A tryptophan on one helix of the target, the type I-E CRISPR-associated protein Cse2/CasB from Cyanophyceae, offered a broad aromatic face in a site otherwise rich in acidic loops. The binder set against it was a 70-residue, three-helix minibinder. All structures and binding outcomes here were computed, and none was measured.

Target sequence: MSTIQSKTRNRLEHEIRFLQSICDRTAKDNGAKADFKRALSGEPEHIRKLYPFVLPYIGNASEWEQKQIWIPIACLSVYYPRPIREPEQQRNFGNSTRGLTTATNSEGTDRRFRALLDLALADIQSPLIALVRQMKSKGISIDYPKLIADLRQWEHADQYIQDQWARAFWGGTSTDQEEQAMGE

Starting binder: SREERLRARMRAFSRAQRSFVRRYRRRGRLSPSLRAEAEALMREAERFQREMGAFSSALDYLQELLRRSQ

In silico complex, binder last:
């Protein structure tokens, strides 16, 4: 059991190292924290202020991946901090969104989640951010390293990430999802 | 605008890829027409990757699919 989870978490080592570095920096630097929060707007001027903090870790990724995935998720992790190395549970965004349905308007959340799964990566940021704002207000867990890794595969032809998120949201009980995440 | 046109191209590619995968799964094999479509999708993914680094996972999938079916 734990060996399978350890292998999965090892595959996230780059994502974890990146987000942990941002978490550590913004914990001691309120100016940096404000810069990450402002960059959620997506404005190029605000994003450029983040380059000294992010490019040492993600400079090898394409500019597309940096701007569409790494930077927005880093900003979200500053806006709504969650444990990075040791998440409450290893869970994909479908699990998190399901948790939101029990805490708020389930019909509206279902509609927004369906719409999210149909979006290309180019269009996903605003709806994703909106859901995270709700998750913050309700204290819903988010595994940000897992979210980065999933979005890096979002454009796969099989759409297997979207399928995994859908199964987490609609497919079974929280016990089943916990057992699946544990790799039993 | 230029950005709007780019986003429209990306959405069109995503739709075309989804349609291809659905039809490929239904048939269970890569017919000559599906192979031609996969090759066209791969070329488009290559252009996106060269121009902006997008669709790398889609390109990897299509390359592997075409390689296995030779």
């Amino acid at each position: 059991m734990s060996t399978i989870q350890s292998k999965t978490r090892n595959r996230l080592e780059h994502e974890i190292r990146f987000l942990q570095s941002i978490c550590d920096r913004t914990a001691k630097d309120n100016g940096a924290k404000a810069d990450f929060k402002r960059a959620l707007s997506g404005e190029p001027e605000h994003i450029r202020k983040l380059y000294p903090f992010v490019l040492p870790y993600i400079g090898n990724a394409s500019e597309w991946e940096q701007k569409q995935i790494w930077i927005p998720i880093a900003c979200l992790s500053v806006y709504y901090p969650r444990p990075i190395r040791e998440p409450e549970q290893q869970r994909n965004f479908g699990n998190s969104t399901r948790g939101l349905t029990t805490a708020t308007n389930s019909e509206g959340t279902d509609r927004r989640f369906r719409a999210l799964l149909d979006l290309a990566l180019a269009d996903i940021q605003s709806p994703l951010i909106a859901l995270v704002r709700q998750m913050k207000s309700k204290g819903i867990s988010i595994d940000y390293p897992k979210l980065i890794a999933d979005l890096r595969q979002w454009e796969h032809a099989d759409q297997y990430i979207q399928d995994q998120w859908a199964r987490a949201f609609w497919g079974g009980t929280s016990t089943d999802q916990e057992e699946q995440a544990m790799g039993e | 605008s230029r950005e709007e046109r780019l986003r429209a191209r990306m959405r069109a590619f995503s739709r075309a890829q989804r349609s291809f995968v659905r039809r490929y799964r239904r048939r269970g094999r890569l017919s000559p027409s599906l192979r031609a479509e996969a090759e066209a999708l791969m070329r488009e993914a290559e252009r996106f990757q060269r121009e902006m680094g997008a669709f790398s996972s889609a390109l990897d999938y299509l390359q592997e699919l075409l390689r296995r079916s030779q």

That tryptophan, target Trp64, initially lay against binder Met10, Met52 and Ala54. Arginines along the binder's first helix paired with target Asp118, Asp123 and Asp158, while binder Gln17, Phe55, Ser57 and Tyr61 met the target loop around Glu155 to Asp158. Each swap below was made in the binder.

## Trial 1: Phe55Lys

Predicted affinity following Phe55Lys turned out lower than that of the starting design. Phe55, in the loop before helix 3, had rested against target Glu155 and hydrogen-bonded to it through the backbone. Lysine might seem a natural partner for glutamate, but the variant could not be placed reliably on the target. The ring's shape may have mattered more than an opposite charge.

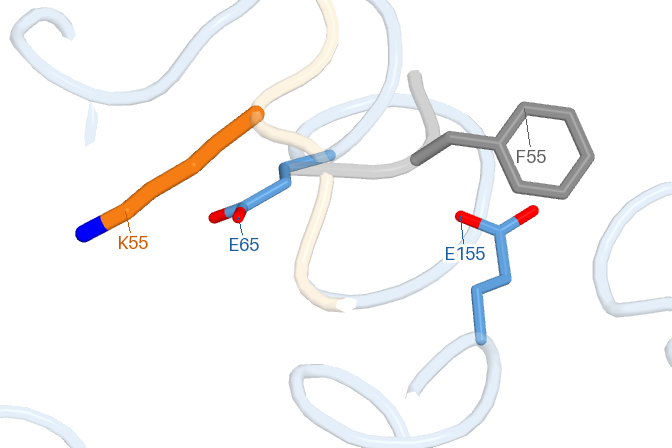
Phe55Lys laid onto the earlier pose near target Glu65 and Glu155, with the old side chain gray, the new one orange and target residues blue. Here and below, any dashes link polar atoms that lie close in one sampled model; the description keeps to bonds found in a majority of the models.

## Trial 2: Gly53Ser and Ser57Arg

The computed verdict on Gly53Ser with Ser57Arg was greatly reduced binding. The loop backbone at Gly53 had hydrogen-bonded to target Ser62. Ser57, on helix 3, had touched target Gln153 and His156 and bonded to the latter's backbone. Both swaps enlarged small residues at close contacts, but without a dependable pose their effects could not be separated.

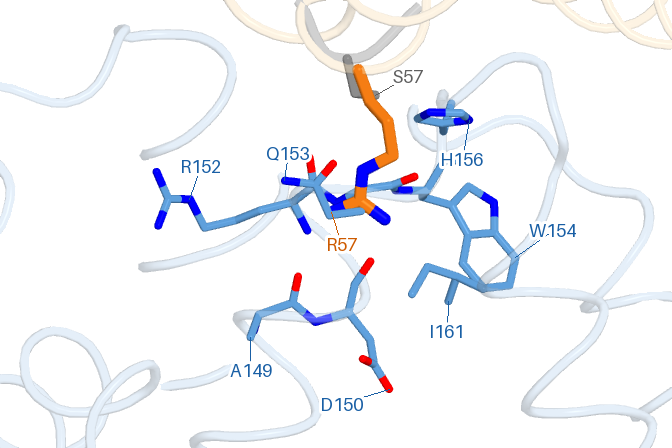
Ser57Arg laid onto the earlier pose, near target Gln153, Trp154 and His156.

## Trial 3: Met10Lys and Gln17Val

The Met10Lys and Gln17Val variant was predicted to bind far less tightly than the starting design. On helix 1, Met10 had covered target Trp64, and Gln17 had hydrogen-bonded to the backbone of target Glu155 and Ala157. No trustworthy pose emerged. Lysine brought charge to a hydrophobic contact and valine lacked a hydrogen-bonding side chain, so either could have been responsible.

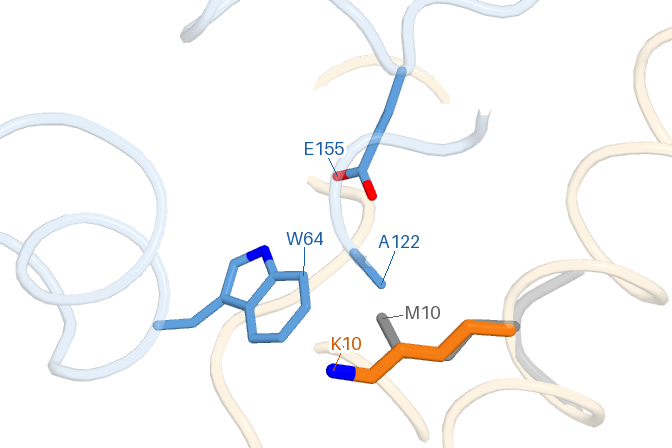
Met10Lys laid onto the earlier pose, near target Trp64, Ala122 and Glu155.

## Trial 4: Ser14Thr and Ser69Asn

Modelled here were Ser14Thr and Ser69Asn, which appeared to enhance binding. On helix 1, Ser14 had only grazed target Ala120, whereas threonine, with its extra methyl group, settled against it. Position 69 on helix 3 had no lasting target contact in either form, and binder Ser57 lost its contact with target Gln153. The added packing was a plausible cause, though neither swap was tested alone. Both were carried forward.

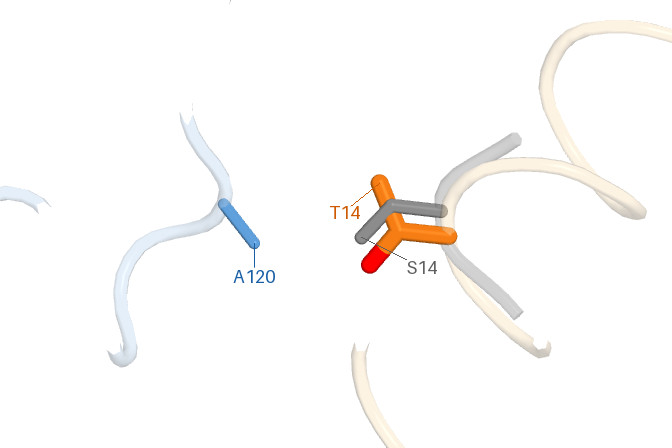
Ser14Thr beside target Ala120.

## Trial 5: Gly53Ser

In the model, Gly53Ser left the binder much worse at binding than the best design so far. Glycine's backbone had bonded to target Ser62, and the serine variant had no reliable placement. Glycine can adopt backbone angles that strain other residues, which this loop may have required. The same swap could have accounted for trial 2, leaving the effect of Ser57Arg unknown.

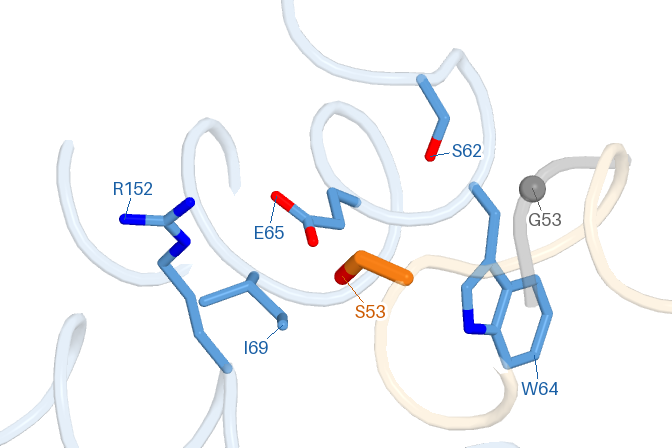
Gly53Ser laid onto the earlier pose, near target Ser62, Trp64 and Glu65.

## Trial 6: Met52His

Computed affinity after Met52His came out higher, and the swap was kept. Met52, at the end of helix 2, had leaned on target Trp64, while histidine only brushed that residue and target Ser62. Elsewhere, binder Arg7 gained a hydrogen bond to target Gln68. The lighter local contact did not explain the gain, although a small shift in the binder's seating might have contributed.

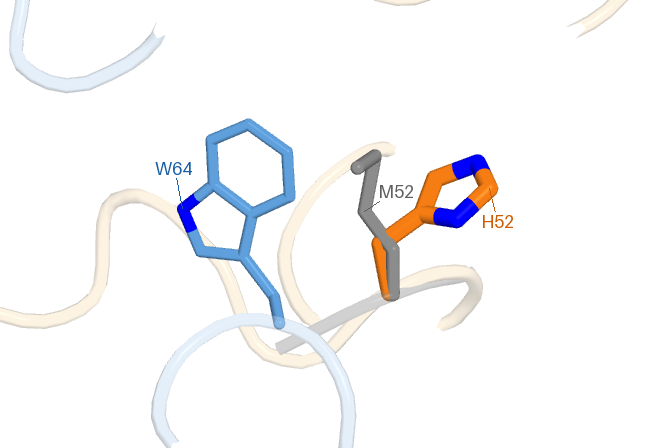
Met52His beside target Trp64.

## Trial 7: Thr14Asn

For Thr14Asn, the predicted verdict was reduced binding. In the best design so far, Thr14 lay against target Ala120 and Glu155 and hydrogen-bonded to the glutamate. Asparagine retained only the Ala120 contact, and the bond from binder Arg7 to target Gln68 disappeared. Contacts gained by binder Gln17, Arg18 and Phe55 did not compensate. Threonine's methyl and hydroxyl probably suited this partly nonpolar, partly acidic spot better.

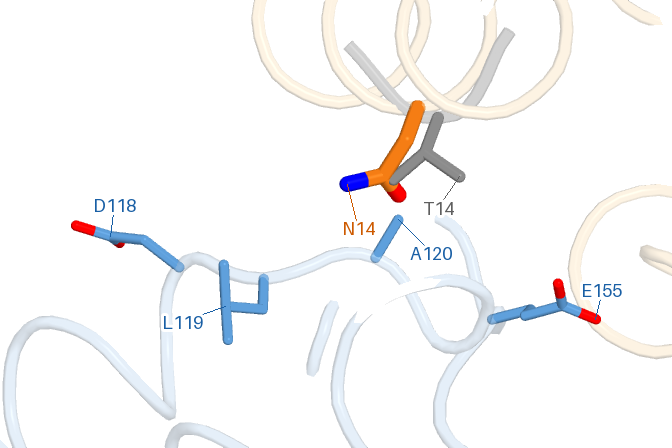
Thr14Asn among target Asp118, Leu119, Ala120 and Glu155.

## Trial 8: Phe13Met and Phe55Met

The variant carrying Phe13Met and Phe55Met was expected to bind much less tightly than the best design so far. Position 13 on helix 1 made no stable target contact before or after, and Met55 still touched target Glu155. Binder Gln17 no longer rested on target Ala157. So modest a change hardly explained the drop; perhaps one or both rings had supported the binder's own shape.

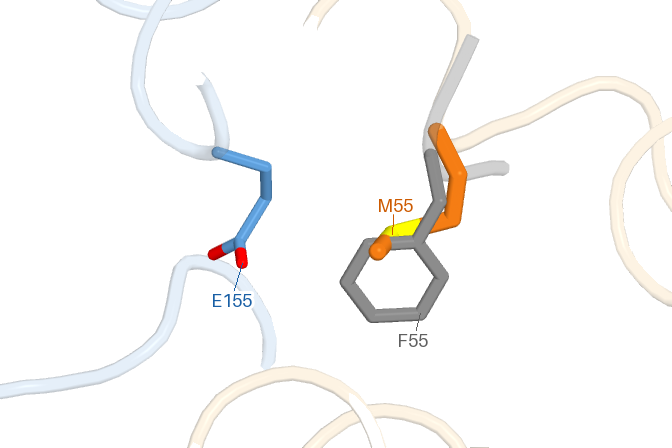
Phe55Met beside target Glu155.

## Trial 9: His52Trp and Ala54Phe

This trial modelled His52Trp with Ala54Phe, and the pair appeared to impair binding severely. Trp52 made a backbone hydrogen bond to target Ser62, which histidine had only skimmed. In the binder loop, Phe54 kept alanine's contact with target Trp64 and also reached target Leu121 and Glu155. The added contacts did not account for the loss, though fitting two large rings there may have strained the loop.

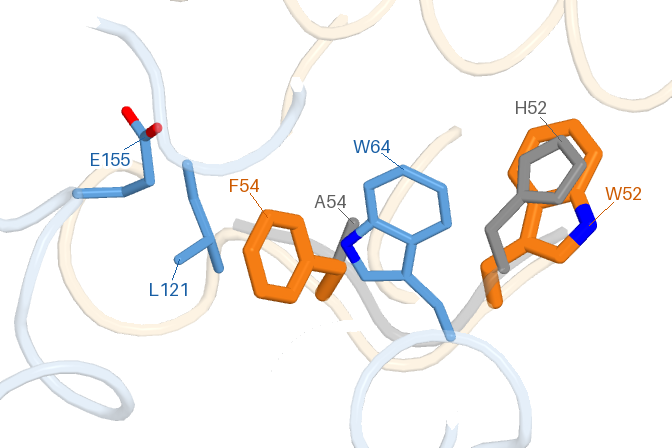
Ala54Phe and His52Trp near target Trp64, Leu121 and Glu155.

## Trial 10: Arg7Asn and Val21Trp

As modelled, Arg7Asn and Val21Trp, both on helix 1, made the design far worse at binding. Arg7 had hydrogen-bonded to target Gln68 and the backbone of Ala122; the shorter asparagine instead bonded to target Trp64 and sat against Ala122. Trp21 touched target Ala157 as valine had, but binder Gln17 lost its packing there. Binder Leu6 and Tyr61 gained contacts. Lost reach at position 7 and crowding at position 21 were both plausible causes.

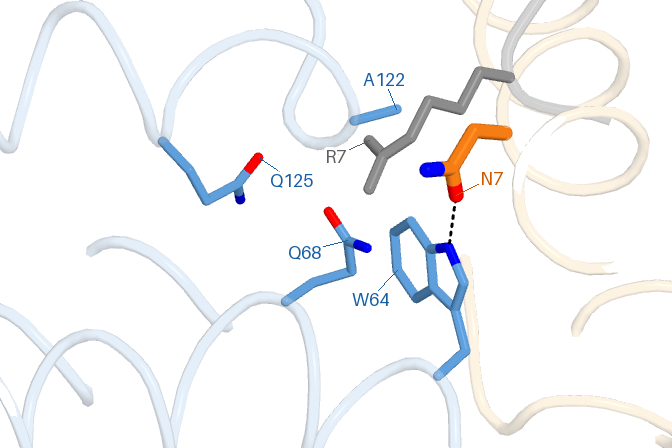
Arg7Asn among target Trp64, Gln68, Ala122 and Gln125.

## Trial 11: Ala58Val and Leu62Phe

Predicted affinity following Ala58Val and Leu62Phe turned out higher, and both helix 3 swaps joined the best design so far. Valine, like alanine, scarcely reached target Glu155, and position 62 had no persistent target contact either way. Binder Arg18 gained a salt bridge to Glu155, while Gln17 lost its packing on target Ala157 and Ser57 its bond to the target His156 backbone. The benefit was probably indirect, perhaps through altered packing between the binder's helices, and could not be assigned to either swap.

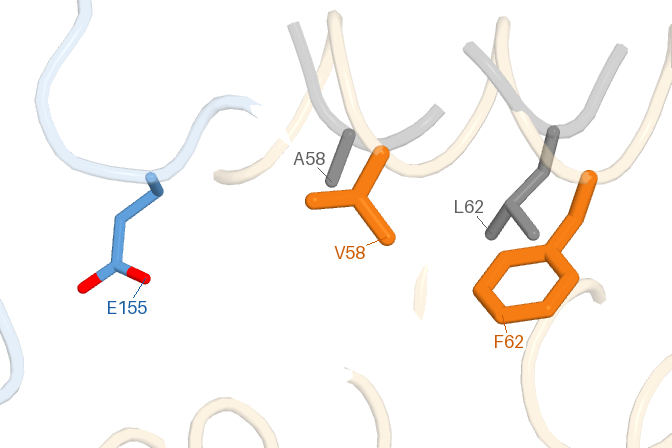
Ala58Val and Leu62Phe shown with target Glu155.

## Trial 12: Phe13Met and Phe55Met

On the updated design, the computed verdict on Phe13Met with Phe55Met was sharply reduced binding. Position 13 again had no steady partner on the target. This time Met55 failed to hold target Glu155, and binder Arg18 lost its salt bridge to that residue. New contacts from binder Val21 and Ser57 did not make up the difference, suggesting that the hold on Glu155 mattered more.

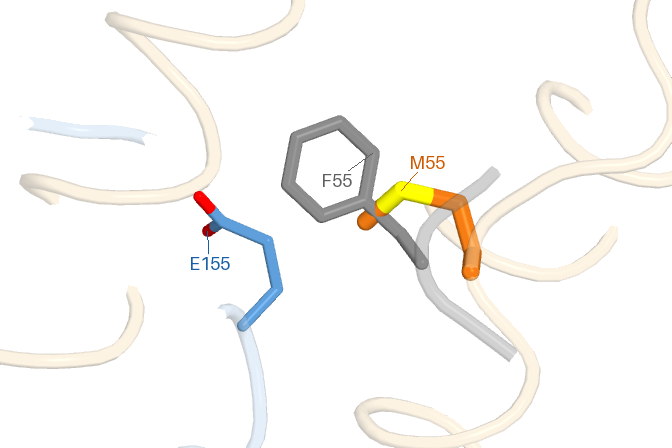
Phe55Met shown with target Glu155.

## Trial 13: Thr14Trp and Arg25His

The Thr14Trp and Arg25His variant was predicted to bind far less tightly than the best design so far. Trp14 spread across target Leu119, Ala120, Glu155 and Gln159 but lacked threonine's hydrogen bond to Glu155. Farther along helix 1, the shorter, mostly neutral His25 gave up the salt bridge to target Asp158. Binder Arg18 also switched its salt bridge from target Glu155 to Asp118. Broader contact apparently could not replace well-placed polar pairings.

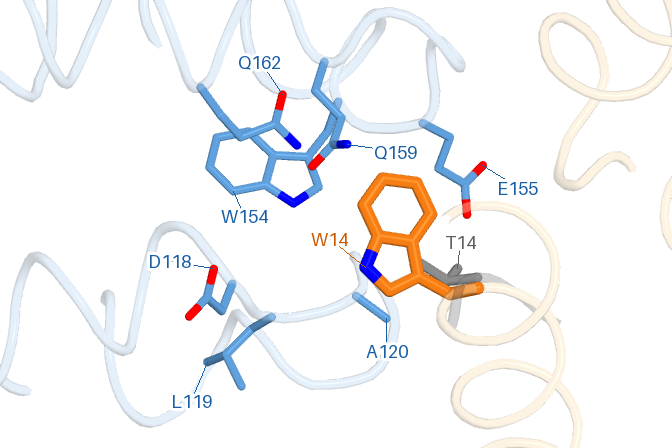
Thr14Trp among target Leu119, Ala120, Glu155 and Gln159.

## Trial 14: Phe55Met

Here Phe55Met was modelled alone, and it appeared to weaken binding greatly. Methionine lost the ring's contact with target Glu155, and binder Arg18 lost its salt bridge there. Binder Ala54 and Ser57 also came away from target Trp64 and His156, respectively. The rigid ring may therefore have organized the surrounding loop in a way that a flexible side chain, whether methionine or lysine, could not.

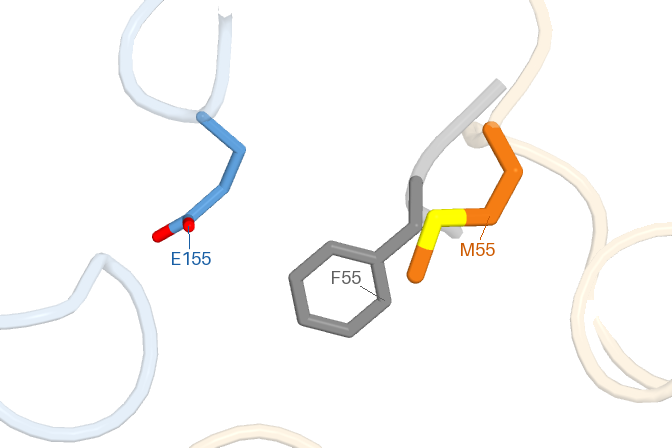
The single swap Phe55Met, shown with target Glu155.

## Trial 15: Arg11His and Arg25Asn

In the model, Arg11His and Arg25Asn left the binder far poorer at binding. These helix 1 arginines had formed salt bridges with target Asp123 and Asp158, respectively, and the variant found no convincing pose. Neither replacement had arginine's length or dependable positive charge, a likely handicap on this acidic surface, though their separate costs remained unknown.

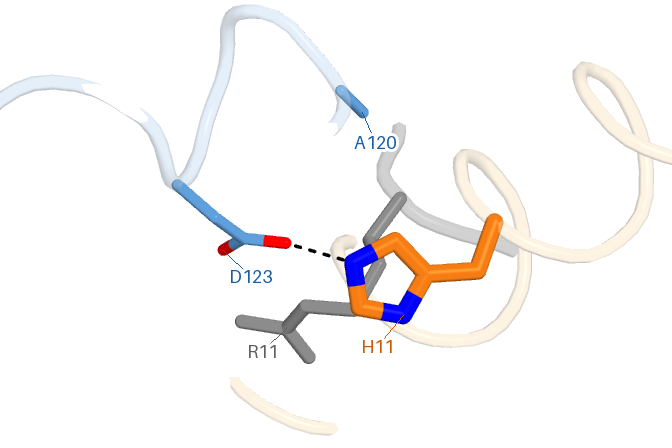
Arg11His laid onto the earlier pose, near target Ala120 and Asp123.

## Trial 16: Leu6Ile and Phe55Met

Computed affinity after Leu6Ile and Phe55Met came out much lower. On helix 1, Ile6 reached target Trp64, which leucine had not held consistently, and binder Arg7 and Met10 added contacts. However, target Glu155 again lost both its packing with position 55 and its salt bridge with binder Arg18. Any benefit from isoleucine seemed too small to offset Phe55Met.

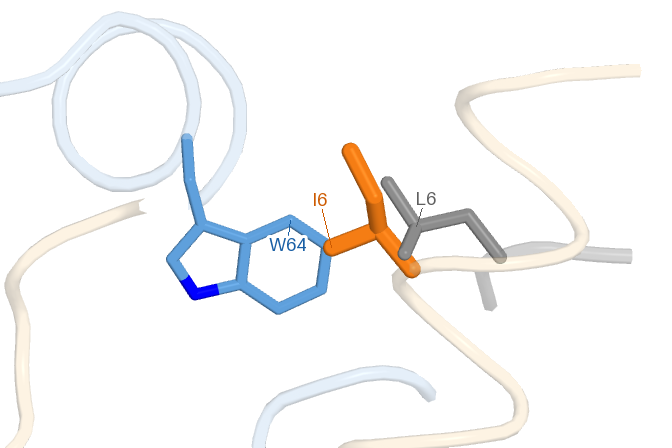
Leu6Ile beside target Trp64.

## Trial 17: Met42Arg and Phe55Met

The predicted verdict on Met42Arg with Phe55Met was greatly reduced binding. Neither residue at position 42, on helix 2, engaged the target steadily. Met55 let go of target Glu155, binder Arg18 lost its bridge there, and Ala54 left target Trp64, although binder Leu6 and Tyr61 gained contacts. The losses resembled those of Phe55Met alone and revealed little about Met42Arg.

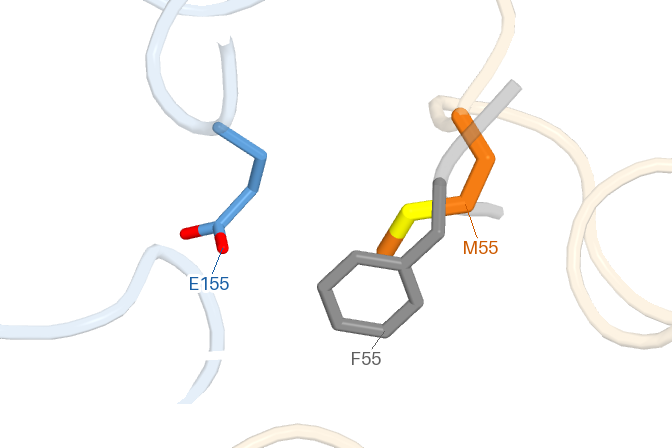
Phe55Met drawn with target Glu155.

## The final design and its interface

The best design overall came from trial 11. It carried Ser14Thr, Met52His, Ala58Val, Leu62Phe and Ser69Asn, and was predicted to bind far better than the start, with a confidently modelled interface.

Final binder: SREERLRARMRAFTRAQRSFVRRYRRRGRLSPSLRAEAEALMREAERFQREHGAFSSVLDYFQELLRRNQ

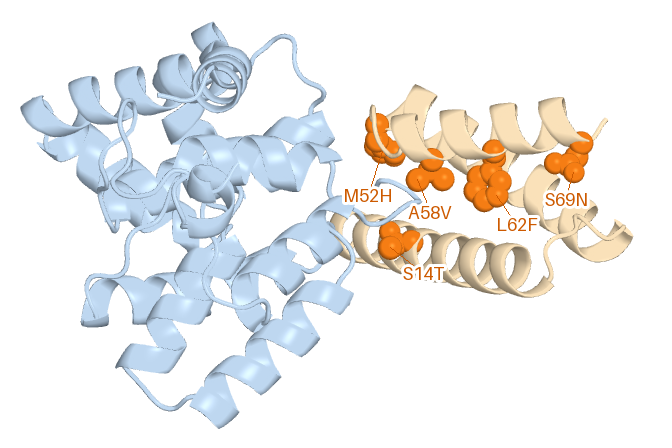
The final complex, with the target pale blue, the binder pale orange and side chains that differ from the start as orange spheres.

Along binder helix 1, the predictions favored long, positive side chains: Arg11, Arg18 and Arg25 paired with target Asp123, Glu155 and Asp158, while Arg7 hydrogen-bonded to target Gln68 and the Ala122 backbone. Among them, compact Thr14 met both target Ala120 and Glu155. Around target Trp64 and Ser62, the favored binder had nonpolar Met10 and small Ala54 against the ring, with histidine at 52 and glycine at 53. At the target's Glu155 loop, it used aromatic Phe55, with Ser57 against target His156 and Tyr61 against Ala157. The larger hydrophobic pair Val58 and Phe62 helped despite making little direct contact.

The predictions argued most clearly against a flexible side chain in place of Phe55, serine in place of Gly53 and asparagine in place of Thr14. On the less certain evidence of paired swaps, they also disfavored shortening the interface arginines, replacing Met10 and Gln17 with lysine and valine, and adding bulky rings at binder positions 14, 21, 52 or 54, even where those rings touched more of the target.